Client: The target is a bacterial PIN domain-containing protein. What is its site like?

Target: MKYLLDTCVISEVIKREPNKNVISWLQAQDEDNLFLSILTFGEIQKGIQKDTDQNRKKKLKMWVEEDLKKRFENRIIPIDLKVVTNWGSIQGLAELAGRTMPTLDGLIAVSGLTYNCTIATRNTSDMEQSTAELFNPWEYKE

Starting minibinder: MRLRERLRELFAEYGESPDIRQRALRIVKEEFGEEYDPAAAGKGFFAELDVLEEYRARVRAAQ

This is the structural model for those sequences.
Amino acid sequence: MKYLLDTCVISEVIKREPNKNVISWLQAQDEDNLFLSILTFGEIQKGIQKDTDQNRKKKLKMWVEEDLKKRFENRIIPIDLKVVTNWGSIQGLAELAGRTMPTLDGLIAVSGLTYNCTIATRNTSDMEQSTAELFNPWEYKE
Amino acid sequence: MRLRERLRELFAEYGESPDIRQRALRIVKEEFGEEYDPAAAGKGFFAELDVLEEYRARVRAAQ
Repeated sequence: MKYLLDTCVISEVIKREPNKNVISWLQAQDEDNLFLSILTFGEIQKGIQKDTDQNRKKKLKMWVEEDLKKRFENRIIPIDLKVVTNWGSIQGLAELAGRTMPTLDGLIAVSGLTYNCTIATRNTSDMEQSTAELFNPWEYKE
Repeated sequence: MRLRERLRELFAEYGESPDIRQRALRIVKEEFGEEYDPAAAGKGFFAELDVLEEYRARVRAAQ
């Protein structure tokens, strides 16, 4: 089964005390079935830019460029015409119903829908209007 | 000794028992110290994945 990892899942990996369920779930997966959105790299860059510790900022930038990008090199889902067209249709209907998604969450969820991935995320409620399949790895049990 | 080599030795000796994961995490913490560093945490997690993939490849080759 293919999974698109939401930014919160990758961010968990670099925390001081990452959630054990998330780590166990990631370790149980075939890595060839794990994908990232191109938007996740933008969100990580934004977080690094806001960091006031210049040494930590430098180390995180290097980890992204030399470890994260290289590891997912062939498993980054783009925001292409197919994705944005699907997003426009889904978000347009959601707006008519008064139930819009946050824009980045919506684009990530629709990216997974478009490329036949289940979305691995902690925040399933912000993506429910996307109709994508959702999985919360914080609830994973071995 | 480099982290990857230490983890390989651990998996080669003990296999993939439930206990081995906790020992691997201890080795990762020794390499990066007790002070939190998110870049080191990320490198450590990827090293653990590399060791797990190597172990699984050995199991497949033995069958």

Consultant: It is mostly helical, mixing hydrophobic, polar and charged side chains. The complexes are computed models, so every binding outcome is a prediction.

Client: The starting binder is our working design. Where does editing its aspartate 37 to glutamate land?

Consultant: Below it, in the predictions. Asp37, in a binder loop, forms a salt bridge with target Lys59. The mutant keeps the charge but cannot be placed reliably, so the extra length may fit poorly.

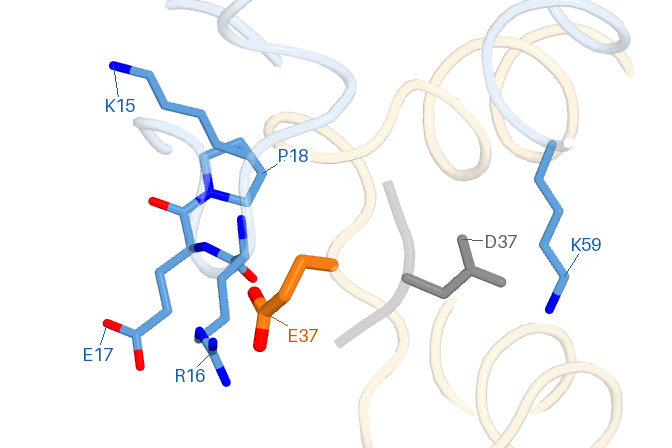
Aspartate 37 to glutamate, overlaid on the earlier pose near target Lys59, with the old side chain gray, the new orange and target residues blue. The close-ups each come from a single predicted structure, whose polar contacts are dashed; only those that persist from model to model count as bonds in the text.

Client: How does glutamate 53 to arginine affect the favourability of binding?

Consultant: It is predicted to go up, making this the working design. On helix 3, Glu53 has no steady partner. Arginine pairs with target Glu31, which seems to outweigh having the target's positive Arg71 nearby.

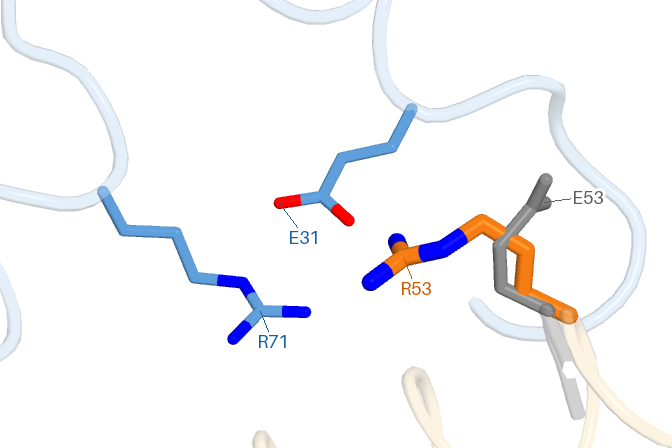
Glutamate 53 to arginine, with target Glu31 and Arg71.

Client: Does lysine 43 to tyrosine bind tighter or looser?

Consultant: Far looser, by prediction. Lys43, on helix 3, lies against target Asp67 in a salt bridge. The mutant has no dependable pose; a bulky neutral ring probably suits that acidic spot badly.

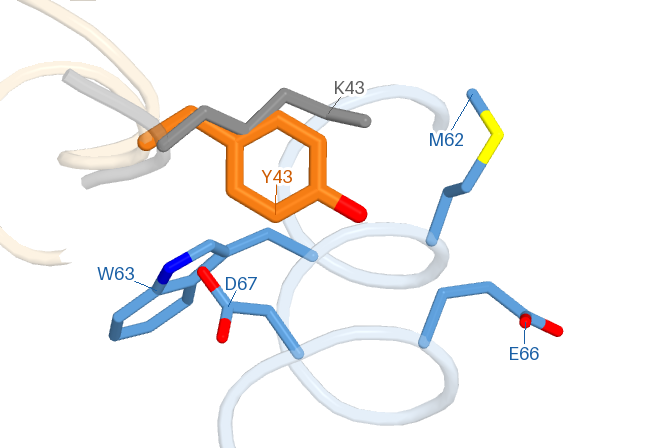
Lysine 43 to tyrosine, with target Trp63 and Asp67.

Client: Is leucine 52 to arginine harmful or helpful?

Consultant: Roughly neutral as modelled, so leucine stays. Either side chain reaches from helix 3 to rest against target Gln27, and the added charge finds no partner.

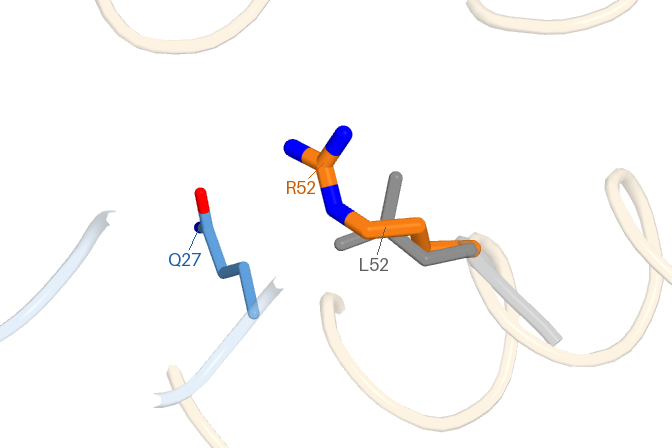
Leucine 52 to arginine, with target Gln27.

Client: Does phenylalanine 45 to arginine undermine the working design?

Consultant: Yes, severely, in the predictions. Phe45, on helix 3, covers target Val13, Ile23 and Leu26. No convincing complex emerges with arginine, likely because burying a charge on that hydrophobic patch is costly.

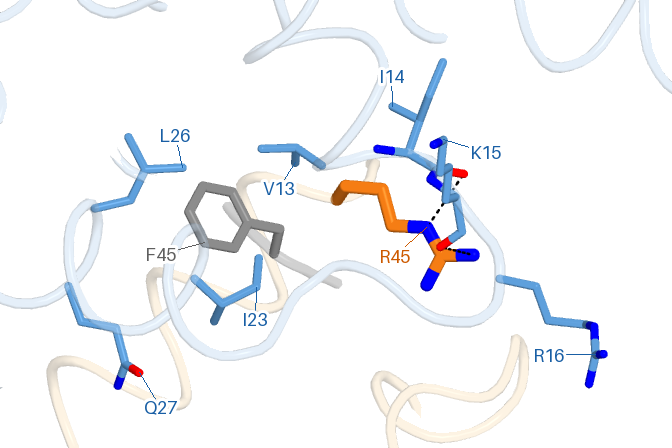
Phenylalanine 45 to arginine, with target Val13, Ile23 and Leu26.

Client: Where does the arginine 56 to asparagine mutant land?

Consultant: Far below the working design in predicted binding. The binder's Arg56, late in helix 3, hydrogen-bonds to the backbone of target Gln27. Asparagine may be too short to reach, though the mutant's placement is uncertain.

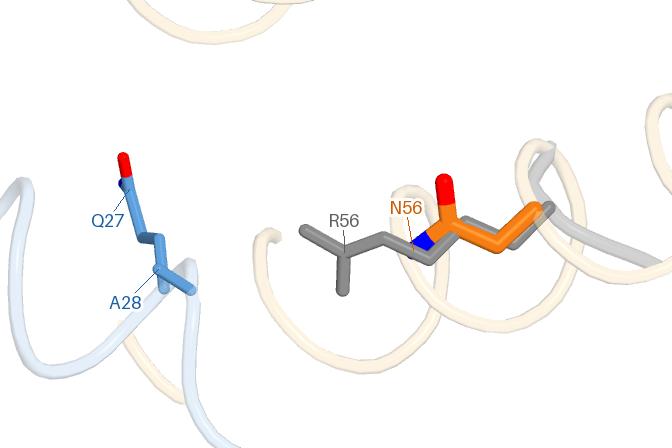
Arginine 56 to asparagine, with target Gln27 and Ala28.

Client: What does leucine 49 to phenylalanine do to binding favourability?

Consultant: It is expected to go down. Leu49, on helix 3, sits against target Gln27. The larger ring might crowd that contact, but there is no reliable pose to confirm it.

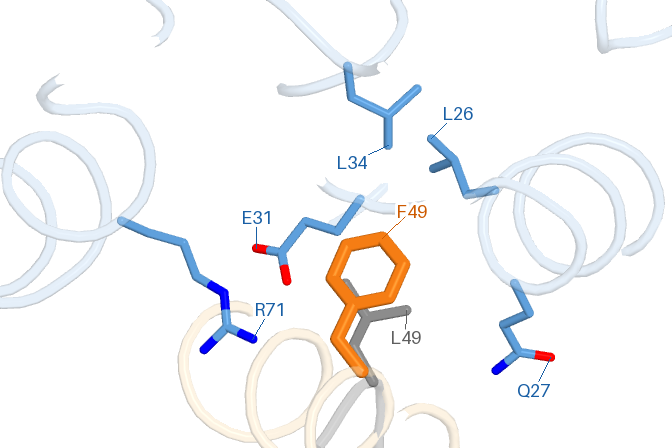
Leucine 49 to phenylalanine, with target Leu26 and Gln27.

Client: Is lysine 43 to arginine, with glutamate 48 to leucine, tighter or looser?

Consultant: Much tighter, by prediction, and both edits enter the working design. Arg43 still lies against target Asp67, without the salt bridge, while Leu48 only grazes target Gln27, which glutamate hydrogen-bonds. Those losses don't explain the gain. New contacts from binder Pro18 and Arg21 on helix 2 to target Glu142, including a salt bridge, may contribute, but neither edit can be credited alone.

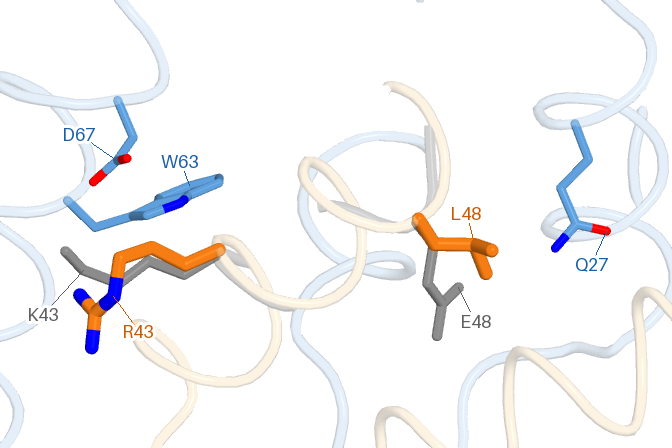
Lysine 43 to arginine and glutamate 48 to leucine, with target Gln27, Trp63 and Asp67.

Client: Does phenylalanine 45 to methionine help or harm?

Consultant: Neither, as computed, so it is not kept. Methionine loses target Leu26 but still covers Val13 and Ile23, suggesting that this patch needs no aromatic ring.

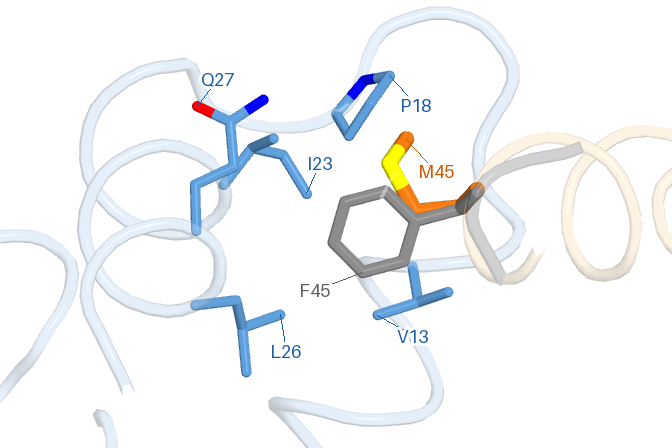
Phenylalanine 45 to methionine, with target Val13, Ile23 and Leu26.

Client: Does phenylalanine 45 to isoleucine undermine what already works?

Consultant: No, it is predicted to build on it, and joins the working design. Ile45 holds target Val13 and Ile23, while binder Leu49 takes over the contact with Leu26. The compact, branched side chain may let its neighbour settle closer.

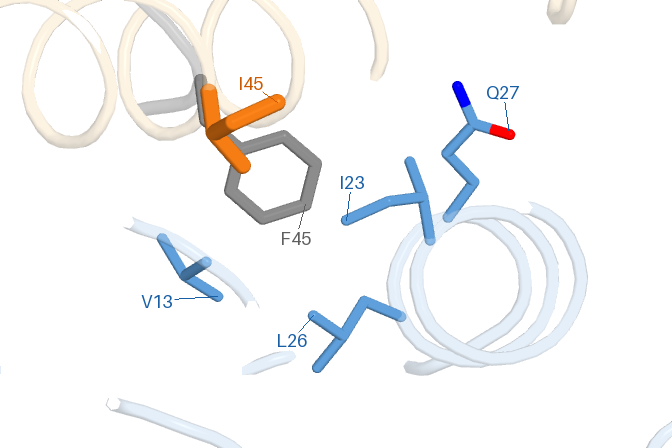
Phenylalanine 45 to isoleucine, with target Val13, Ile23 and Leu26.

Client: Where does alanine 39 to valine, with arginine 56 to serine, land?

Consultant: Far below the working design, as modelled. Early in helix 3, Val39 keeps target Lys59 but trades Trp63 for Met62. Ser56 loses the bond to target Gln27's backbone, and helix 2 lets go of target Glu142. Either edit could be responsible.

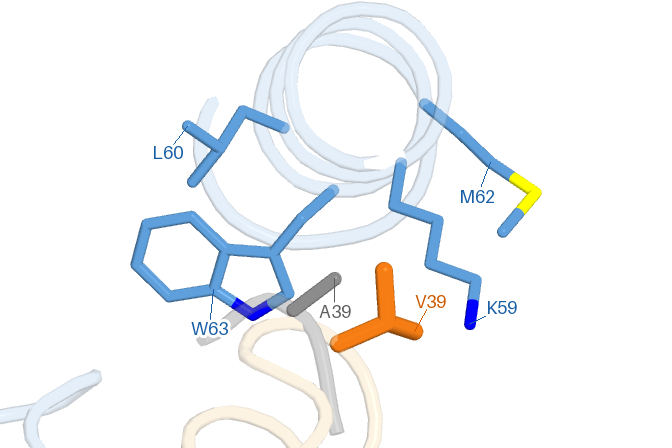
Alanine 39 to valine, with target Lys59, Met62 and Trp63.

Client: How does binding favourability respond to glycine 42 to methionine?

Consultant: It falls in the predictions. Gly42, on helix 3, skims target Val13, Ile14 and Trp63, whereas methionine presses against Trp63, Asp67, Leu68 and Arg71. However, binder Asp37 loses its salt bridge, and binder Pro38 and Ala39 change contacts. The added bulk may push this segment out of place.

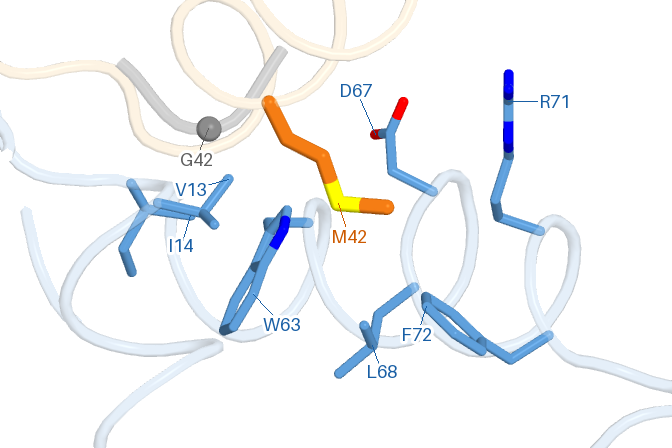
Glycine 42 to methionine, with target Trp63, Asp67, Leu68 and Arg71.

Client: Is the phenylalanine 32 to tyrosine mutant tighter or looser?

Consultant: Neither; predicted affinity is about level, and phenylalanine stays. Both rings lean from helix 2 onto target Arg16, and the hydroxyl adds no contact.

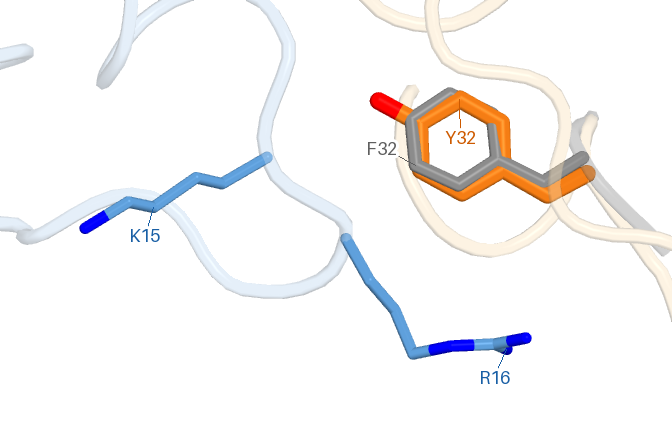
Phenylalanine 32 to tyrosine, with target Lys15 and Arg16.

Client: Is tyrosine 36 to phenylalanine, with arginine 43 back to lysine, helpful or harmful?

Consultant: About neutral by prediction, so neither is adopted. In the loop, Phe36 loses tyrosine's hydrogen bond to the backbone of target Ile14 but stays against Lys15 and Arg16. Lys43 regains its salt bridge with target Asp67. The effects may be small or may cancel.

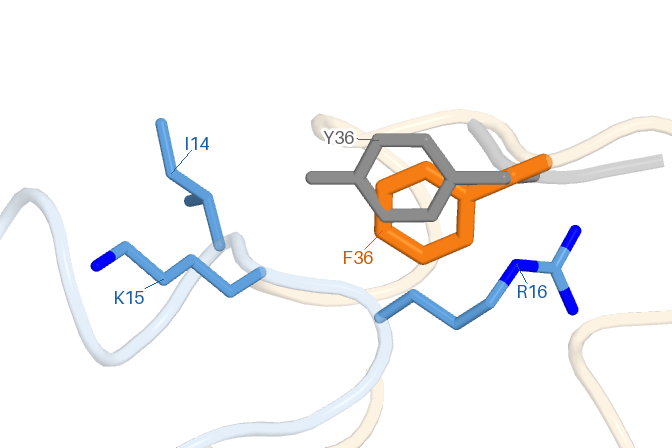
Tyrosine 36 to phenylalanine, with target Ile14, Lys15 and Arg16.

Client: Does phenylalanine 46 to aspartate, with aspartate 50 to glutamate, undermine the working design?

Consultant: Yes, the predicted loss is large, with no trustworthy pose. On helix 3, Phe46 nestles among target Trp63, Asp67, Leu68 and Arg71, while Asp50 pairs with Arg71. Replacing the ring with an acid beside Asp67 plausibly costs packing and adds repulsion, though the two edits cannot be separated.

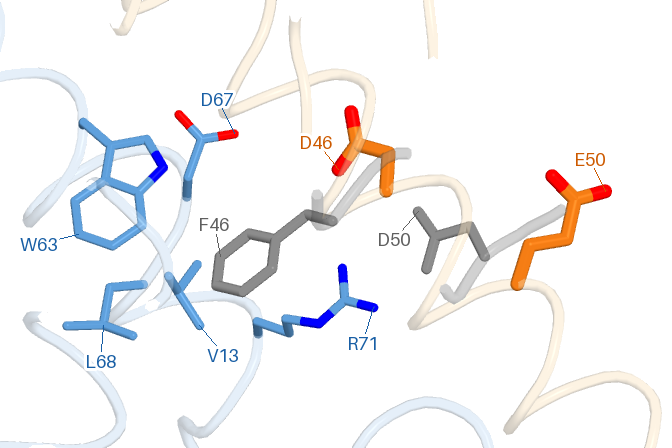
Phenylalanine 46 to aspartate and aspartate 50 to glutamate, overlaid on the earlier pose, with target Trp63, Asp67, Leu68 and Arg71.

Client: Where does isoleucine 45 to alanine, with arginine 56 to proline, land?

Consultant: Far below the working design in computed binding. Ala45 loses target Ile23 and scarcely reaches Val13. Pro56 gives up the hydrogen bond to target Gln27 and may distort the helix. Both edits could contribute.

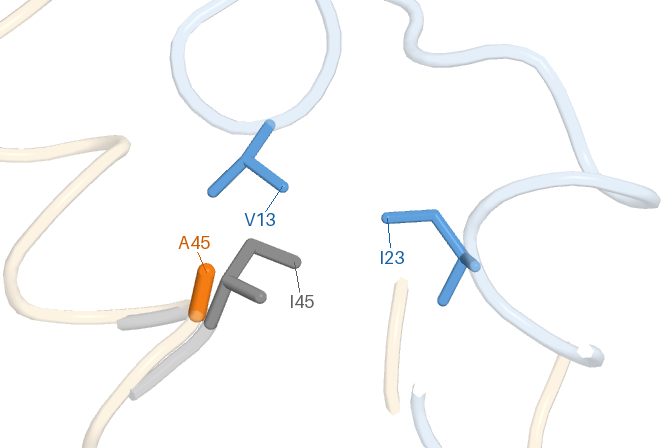
Isoleucine 45 to alanine, with target Val13 and Ile23.

Client: How does aspartate 37 to asparagine affect binding favourability?

Consultant: It is essentially unaffected in the predictions, so aspartate stays. Asn37 loses the salt bridge and only brushes target Lys59, while binder Arg43 gains one with target Asp67, perhaps compensating. Given glutamate's poorer result, length may matter more here than charge.

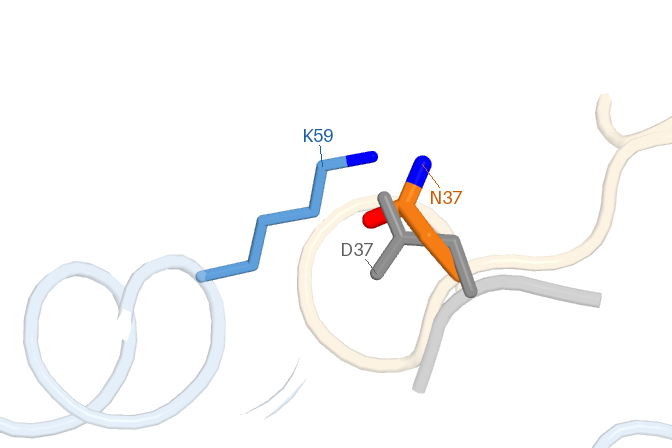
Aspartate 37 to asparagine, with target Lys59.

Client: Which design is best overall?

Consultant: The one carrying lysine 43 to arginine, phenylalanine 45 to isoleucine, glutamate 48 to leucine and glutamate 53 to arginine. It is predicted to bind far better than the start, with a confidently modelled interface.

Final design: MRLRERLRELFAEYGESPDIRQRALRIVKEEFGEEYDPAAAGRGIFALLDVLREYRARVRAAQ

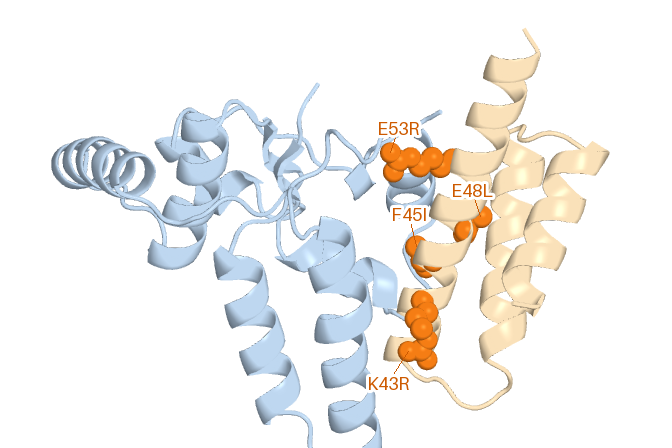
The final complex, with the target pale blue, the binder pale orange and changed side chains as orange spheres.

Client: So what does this target want from a binder?

Consultant: The predictions favour a hydrophobic face on helix 3: isoleucine at 45 against target Val13 and Ile23, leucine at 49 against Leu26 and Gln27, and probably phenylalanine at 46 against Trp63 and Leu68.

Around it, they favour long, positive side chains: arginine or lysine at 43 beside target Asp67, arginine at 53 near Glu31 or Asp32, its final partner, and arginine at 56 reaching Gln27's backbone. Leucine at 48 accompanies a large gain, though its own share is unclear. In the loop, a ring at 36 and a short polar residue at 37 serve well.

They disfavour arginine at 45, tyrosine at 43, extra bulk at 37, 42 or 49, and replacing the binder's Arg56.